# Reshaping a minibinder against a WD40 repeat protein

The starting design was a 66-residue minibinder that lay against the strands of a WD40 repeat domain-containing protein from Nonomuraea wenchangensis.

Target sequence: MWDVASGAELLRVTGGSQMNCVSFSPDGRHLATAGCLDKTARIWDADTGTEVLKVVHEAYVASVAFSPDGRHLATASLRTAEIWDATSGSELFTMNHPEEDQRMGMTGVAFSADGRRVVTVRTSARIHLWQLPEI

Starting design: SHLPMREFDPEETKKLLIEAGVLESKDLEYDEVRPEIGKGLWFIDKKSGRSVFVSHETIANVLENQ

Predicted starting complex, target first:
């Protein structure tokens, strides 16, 4: 398991400070992780441990989440949040927040149950609700 | 491009969570001092000291239905 030091250690360290850094796909076949210091988010094949996807942000990635159908990944950094095609790695949408909000950092990103909307959440608990086009 | 977006402060979010039946009502307050569990918001009942956790996914579902 050549990703053990990053993925497995992160999960074992627990829960409070680093749980926003990981998300399983709905079918359990993939694991998404936020890189702590390298401004990346990665998707791993849960069966083989192979990195399937790496995306690079301009700032520390604080949160990752799969869509309900597993076809999309949301990532949140200090300044922006992004929606990616989880298979190809193509960036589909960018959610730019006001500069003032960027000072507080993001604590979360999540899809609605039908996958059509996303919330992004700041440490101040200010929430932005984004409507995605059909994808 | 520009995705349609709406902004909610914590009091608006609380009101909508109460209307949806996720929070019981009125005496719950957003807890700005929260444990590092990382995937939702905490509310605290000032009288009982009971805490209620609402996941970001639940929040997304409630706000979507507005």

The binder's first strand paired with the target backbone at Ile127 and Leu129, while binder Leu3 and Met5 rested against target Trp130. Its second helix crossed target Val119, Val121, Ile127 and Leu129 and reached the loop from Ser112 to Asp114.

All structures and outcomes here are computational, with each verdict drawn from a prediction rather than an assay. Each step altered the parent, meaning the best design so far, and was judged against it.

## Step 1: p.Pro35Gln

In the binder's second strand, p.Pro35Gln was predicted to be beneficial. Proline had made no consistent contact, whereas glutamine grazed target Thr107. So light a touch explains little, although removing proline may also have relaxed the strand. The variant became the parent.

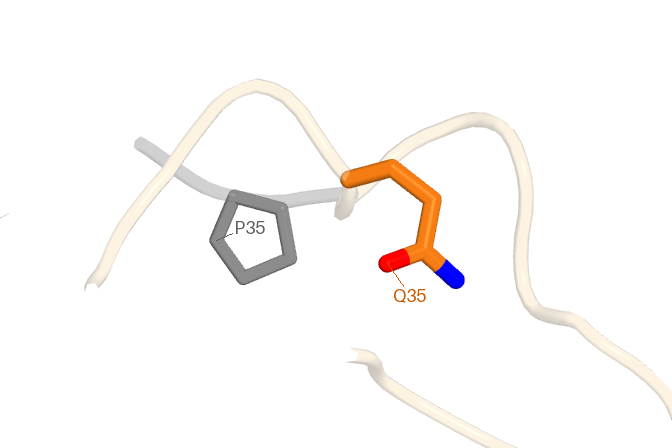
The p.Pro35Gln site with the old binder overlaid on the new pose, old side chain gray and new orange; target residues, blue in other close-ups, are too distant to draw. These views use one predicted model apiece and draw its polar contacts as dashes; some don't hold up in repeat predictions, and the text doesn't count them.

## Step 2: p.Lys46Ser

The loop change p.Lys46Ser was neutral in the prediction. Neither side chain engaged the target steadily, and the parent was retained.

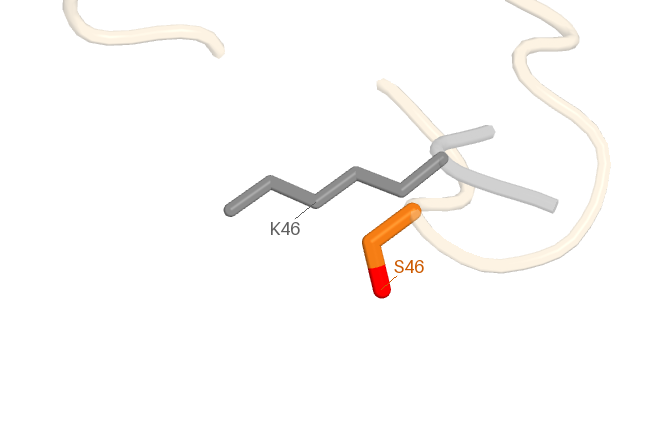
The p.Lys46Ser site, with no target residue near enough to draw.

## Step 3: p.Lys39Asp

Reversing a third-strand charge with p.Lys39Asp made little computed difference and was not kept. Lysine had contacted target Met19 and Asn20 and hydrogen-bonded to the Val22 backbone; aspartate kept only Asn20. New packing, including binder Ile37 against target Gln18, may have compensated.

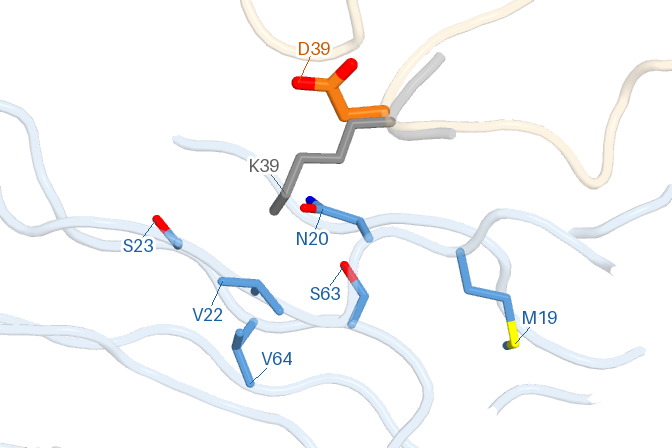
The p.Lys39Asp change beside target Met19, Asn20 and Val22.

## Step 4: p.Arg6Ser

In the first strand, p.Arg6Ser was predicted to be deleterious. Both residues bonded backbone to backbone with target Leu129, and binder Asn61 even gained packing against target Ala113, so the contacts leave the decline unexplained. Arginine stayed.

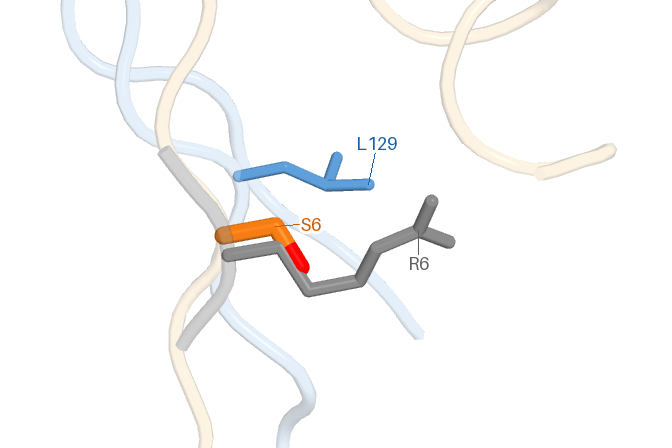
The p.Arg6Ser change beside target Leu129.

## Step 5: p.Ala60Gln

The modelled interface deteriorated sharply with p.Ala60Gln in the second helix. Alanine had fitted against target Ser112 and Val119. Glutamine added contact with Phe111 and a hydrogen bond to the Val119 backbone, but binder Asn61 lost its bond to target Ala113. The extra bulk probably disturbed the seating of the helix, and alanine was retained.

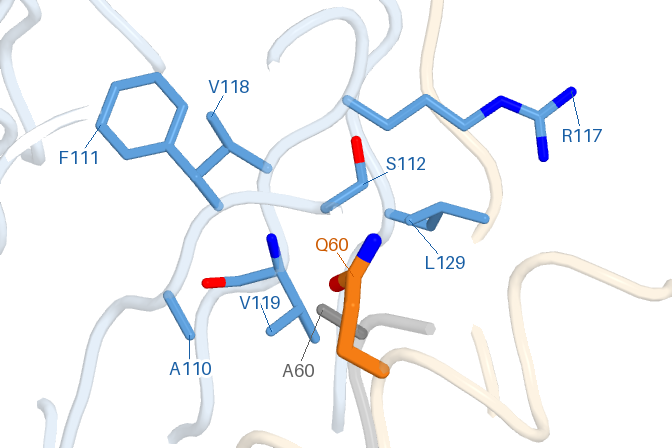
The p.Ala60Gln change among target Phe111, Ser112 and Val119.

## Step 6: p.Glu64Lys

Further along that helix, p.Glu64Lys came out ahead in the prediction and was carried forward. Glutamate had hydrogen-bonded to target Ser112 but sat near the similarly negative Asp114. Lysine gave up that bond while still lying against Ser112 and Arg117, suggesting that relief of repulsion outweighed the loss. Elsewhere, binder Tyr30 gained a bond to the target Thr123 backbone.

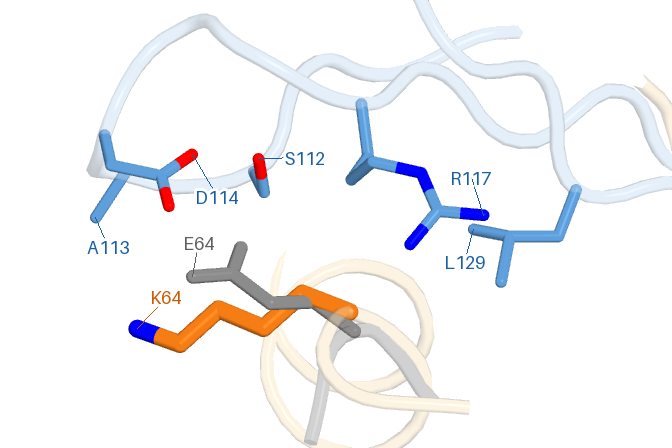
The p.Glu64Lys change near target Ser112, Asp114 and Arg117.

## Step 7: p.Arg6Lys

The first-strand change p.Arg6Lys was computed to be neutral, leaving the parent in place. Lysine preserved both the backbone bond to target Leu129 and arginine's positive charge.

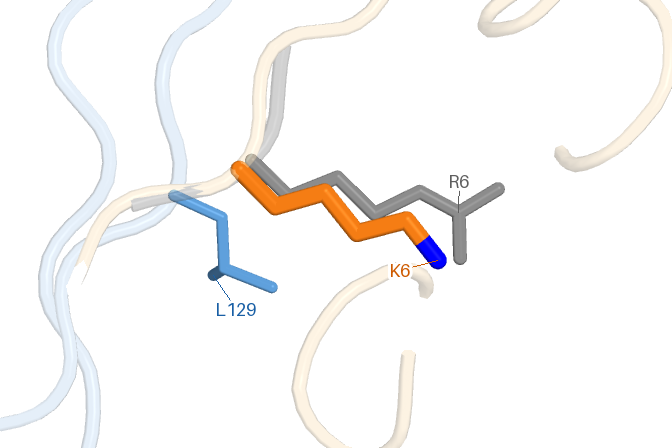
The p.Arg6Lys change beside target Leu129.

## Step 8: p.Leu3Thr

In the amino-terminal loop, p.Leu3Thr was expected to reduce affinity and was discarded. Leucine had nestled against target Phe93, Trp130 and Pro133. Threonine only brushed Trp130, and neighboring binder Pro4 lost its backbone bond to target Gln131. A shorter, polar side chain apparently covered this hydrophobic patch poorly.

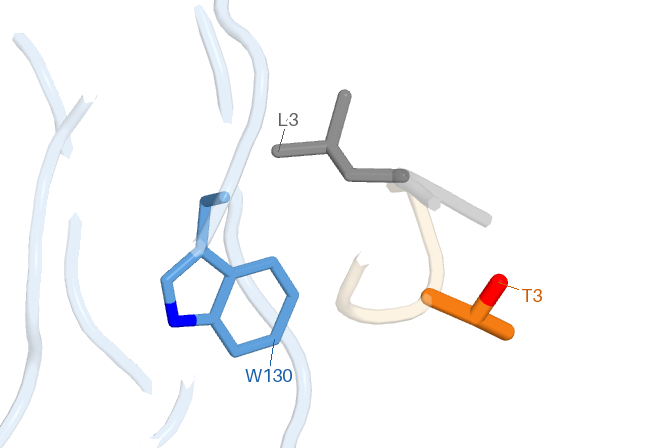
The p.Leu3Thr change near target Trp130, with the old binder overlaid on the new pose.

## Step 9: p.Arg6Leu

Back in the first strand, p.Arg6Leu came out behind in the prediction and was dropped. The bond to target Leu129 survived, but binder Tyr30 and Leu41 lost contacts with target Thr123 and Ala125, respectively. With serine also unfavorable and lysine tolerated, this position may prefer a long, positive side chain, although no charged partner was evident.

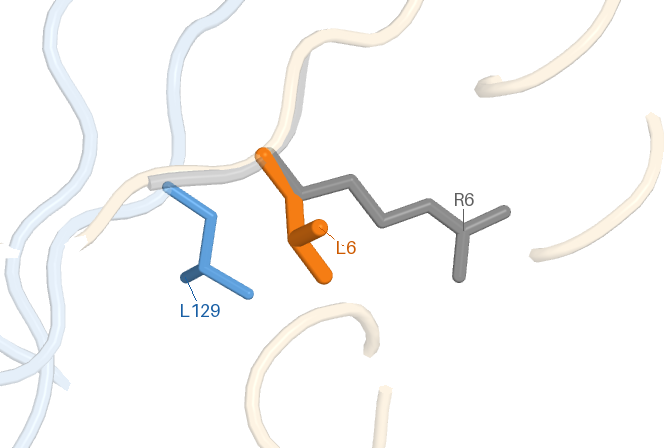
The p.Arg6Leu change beside target Leu129.

## Step 10: p.Phe8Tyr

Adding a hydroxyl in the same strand, p.Phe8Tyr was computed to be unfavorable. Both rings lay against target Leu129, and backbone pairing with Ile127 persisted. However, binder Ala60 lost contact with target Ala110, and binder Lys64 lost its bond to target Arg117. The hydroxyl may have unsettled the helix indirectly. Phenylalanine stayed.

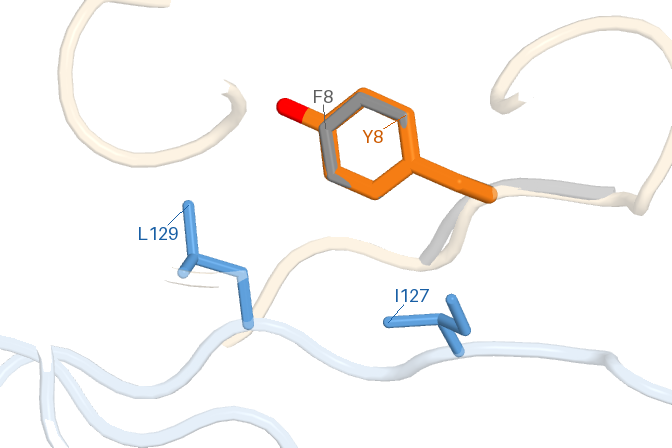
The p.Phe8Tyr change with target Ile127 and Leu129.

## Step 11: p.Met5Tyr

Also in the first strand, p.Met5Tyr finished level in the prediction and was not adopted. Tyrosine kept methionine's contacts with target His128 and Trp130 but lost Pro98, suggesting that the last was dispensable.

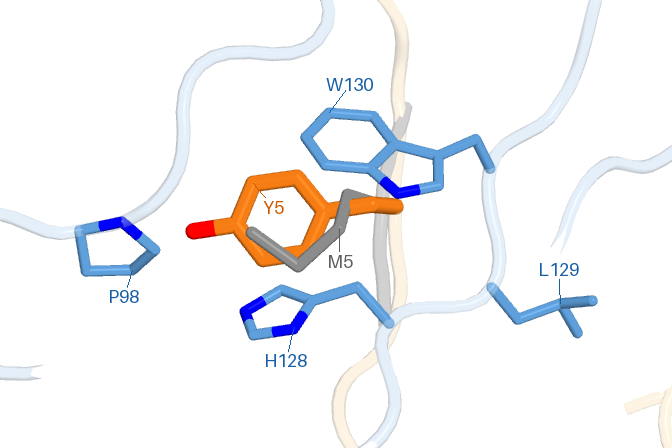
The p.Met5Tyr change among target Pro98, His128 and Trp130.

## Step 12: p.Leu63Lys

In the second helix, p.Leu63Lys was predicted to be strongly deleterious and was rejected. Leucine had rested on target Leu129, whereas the variant could not be placed reliably. Its contacts are therefore unknown, but burying a charge against a hydrophobic surface is a plausible cost.

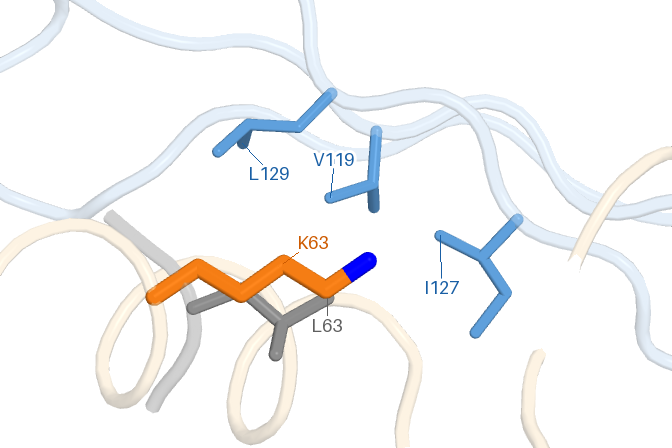
The p.Leu63Lys variant overlaid on the earlier pose, near target Val119, Ile127 and Leu129.

## Step 13: p.Ile37Pro

The modelled interface improved with the loop change p.Ile37Pro, which entered the parent. Proline touched target Thr107 more lightly than isoleucine had, and binder Tyr30 lost contacts. In exchange, binder Gln35 settled against target Thr107 and hydrogen-bonded to it and to the Arg122 backbone. Proline's rigidity may have positioned the glutamine introduced earlier.

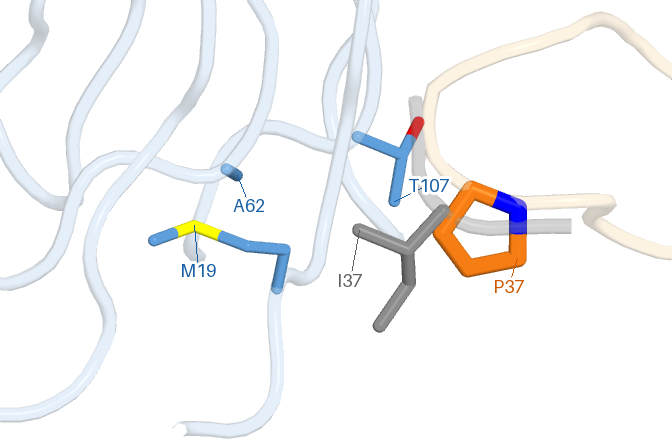
The p.Ile37Pro change near target Met19, Ala62 and Thr107.

## Step 14: p.Asn61Ile

The second-helix change p.Asn61Ile was expected to reduce affinity and was set aside. Asparagine had lain against target Ser112 and Ala113, bonding to the latter's backbone. Isoleucine, whose side chain cannot form hydrogen bonds, merely skimmed Ala113, so this loop seems to suit a polar partner.

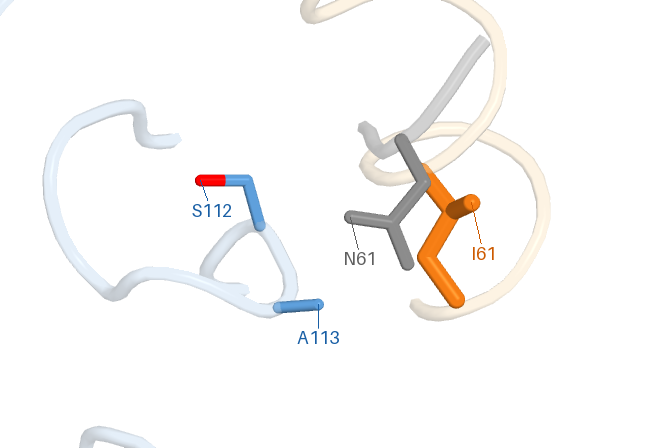
The p.Asn61Ile change beside target Ser112 and Ala113.

## Step 15: p.Leu63Tyr

In the same helix, p.Leu63Tyr fell far behind in the prediction. Tyrosine kept leucine's contact with target Leu129 and added Val119 and a backbone bond to Arg117, but binder Gln35 lost its hold on target Thr107 and Arg122. The larger ring may have shifted the binder. Leucine, favored over lysine too, remained.

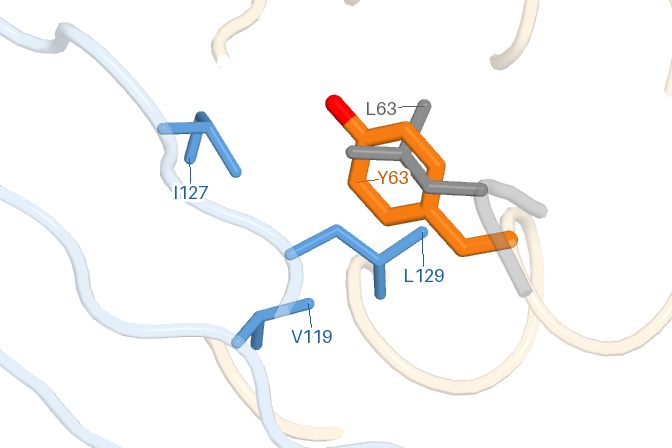
The p.Leu63Tyr change among target Val119, Ile127 and Leu129.

## Step 16: p.Phe8Ile

The first-strand change p.Phe8Ile was predicted to be neutral and was not kept. Isoleucine preserved the backbone bond to target Ile127 and the packing against Leu129. Taken with the tyrosine result, this suggests that nonpolar character mattered more than an aromatic ring.

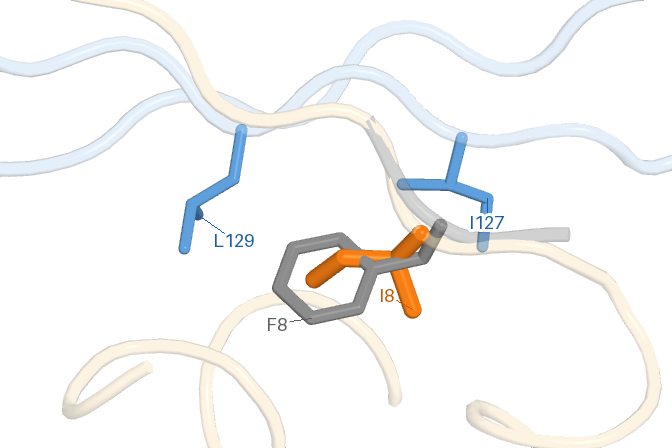
The p.Phe8Ile change with target Ile127 and Leu129.

## Step 17: p.Gln66Met

At the carboxyl terminus, p.Gln66Met left the prediction essentially unchanged. Both residues made only glancing contact with target Arg117 and Leu129, and the parent stood.

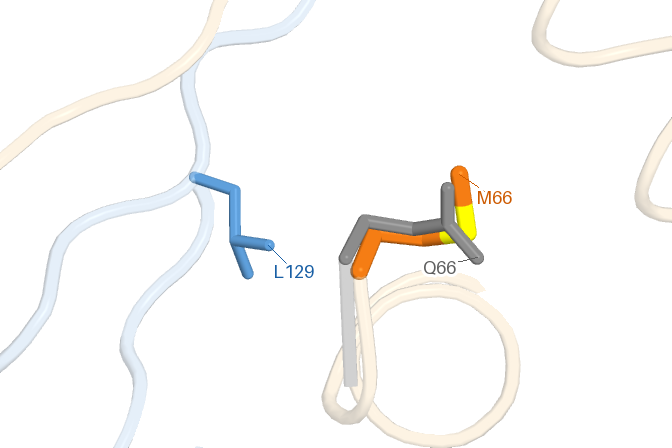
The p.Gln66Met change near target Leu129.

## Step 18: p.His56Met

In the second helix, p.His56Met was computed to be unfavorable. Methionine kept histidine's contacts with target Gly108 and Val121 and also reached Val109 and Val119. Lost packing therefore cannot explain the result; perhaps the compact, polar ring fitted better. Histidine was retained.

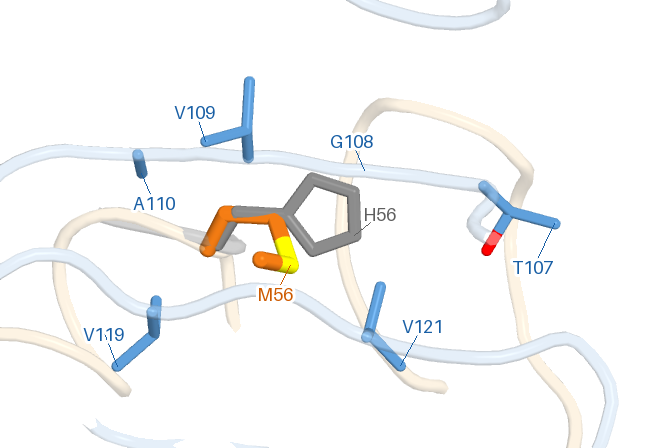
The p.His56Met change among target Gly108, Val109, Val119 and Val121.

## Step 19: p.Gly38Ile

With the loop change p.Gly38Ile, the modelled interface deteriorated greatly, so glycine stayed. Its backbone bond to target Thr107 gave way to a faint touch on Asn20, and binder Gln35 lost its bonds to target Thr107 and Arg122. Glycine probably allowed a close approach or backbone shape unavailable to branched isoleucine.

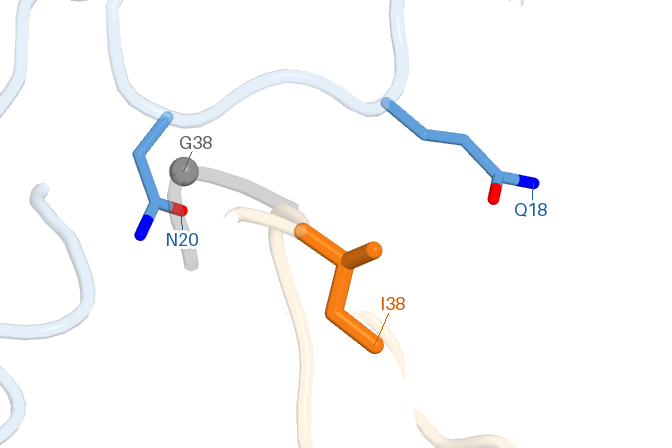
The p.Gly38Ile change near target Gln18 and Asn20, with the old binder overlaid on the new pose.

## The final design: p.Pro35Gln/p.Ile37Pro/p.Glu64Lys

The best design combined the changes from steps 1, 6 and 13. It came out far ahead of the start in the prediction, with a confidently modelled interface.

Final sequence: SHLPMREFDPEETKKLLIEAGVLESKDLEYDEVRQEPGKGLWFIDKKSGRSVFVSHETIANVLKNQ

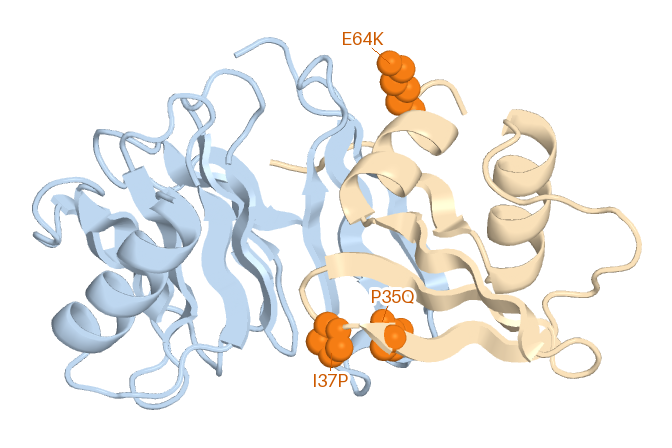
The final complex, target pale blue and binder pale orange, with the p.Pro35Gln/p.Ile37Pro/p.Glu64Lys side chains as orange spheres.

## What this target wants from a binder

The predictions favored backbone pairing along target Ile127, Leu129 and Gln131, supported by hydrophobic packing. On the binder, that meant leucine at position 3, methionine or tyrosine at 5 and a nonpolar residue at 8, with arginine or lysine preferred at 6.

In the binder's second helix, they favored histidine at 56, small alanine at 60, hydrogen-bonding asparagine at 61 and leucine at 63. Lysine was preferred to glutamate at 64, near target Asp114. Around target Thr107, the favored binder arrangement was polar Gln35, rigid Pro37 and unhindered Gly38.

The predictions argued against bulk at binder positions 38 and 60, lysine or tyrosine at 63, and the hydroxyl-bearing replacements tried at 3 and 8. Extra local contacts were a poor guide: variants at 56, 60 and 63 gained them yet fell behind, the last two while losing hydrogen bonds elsewhere.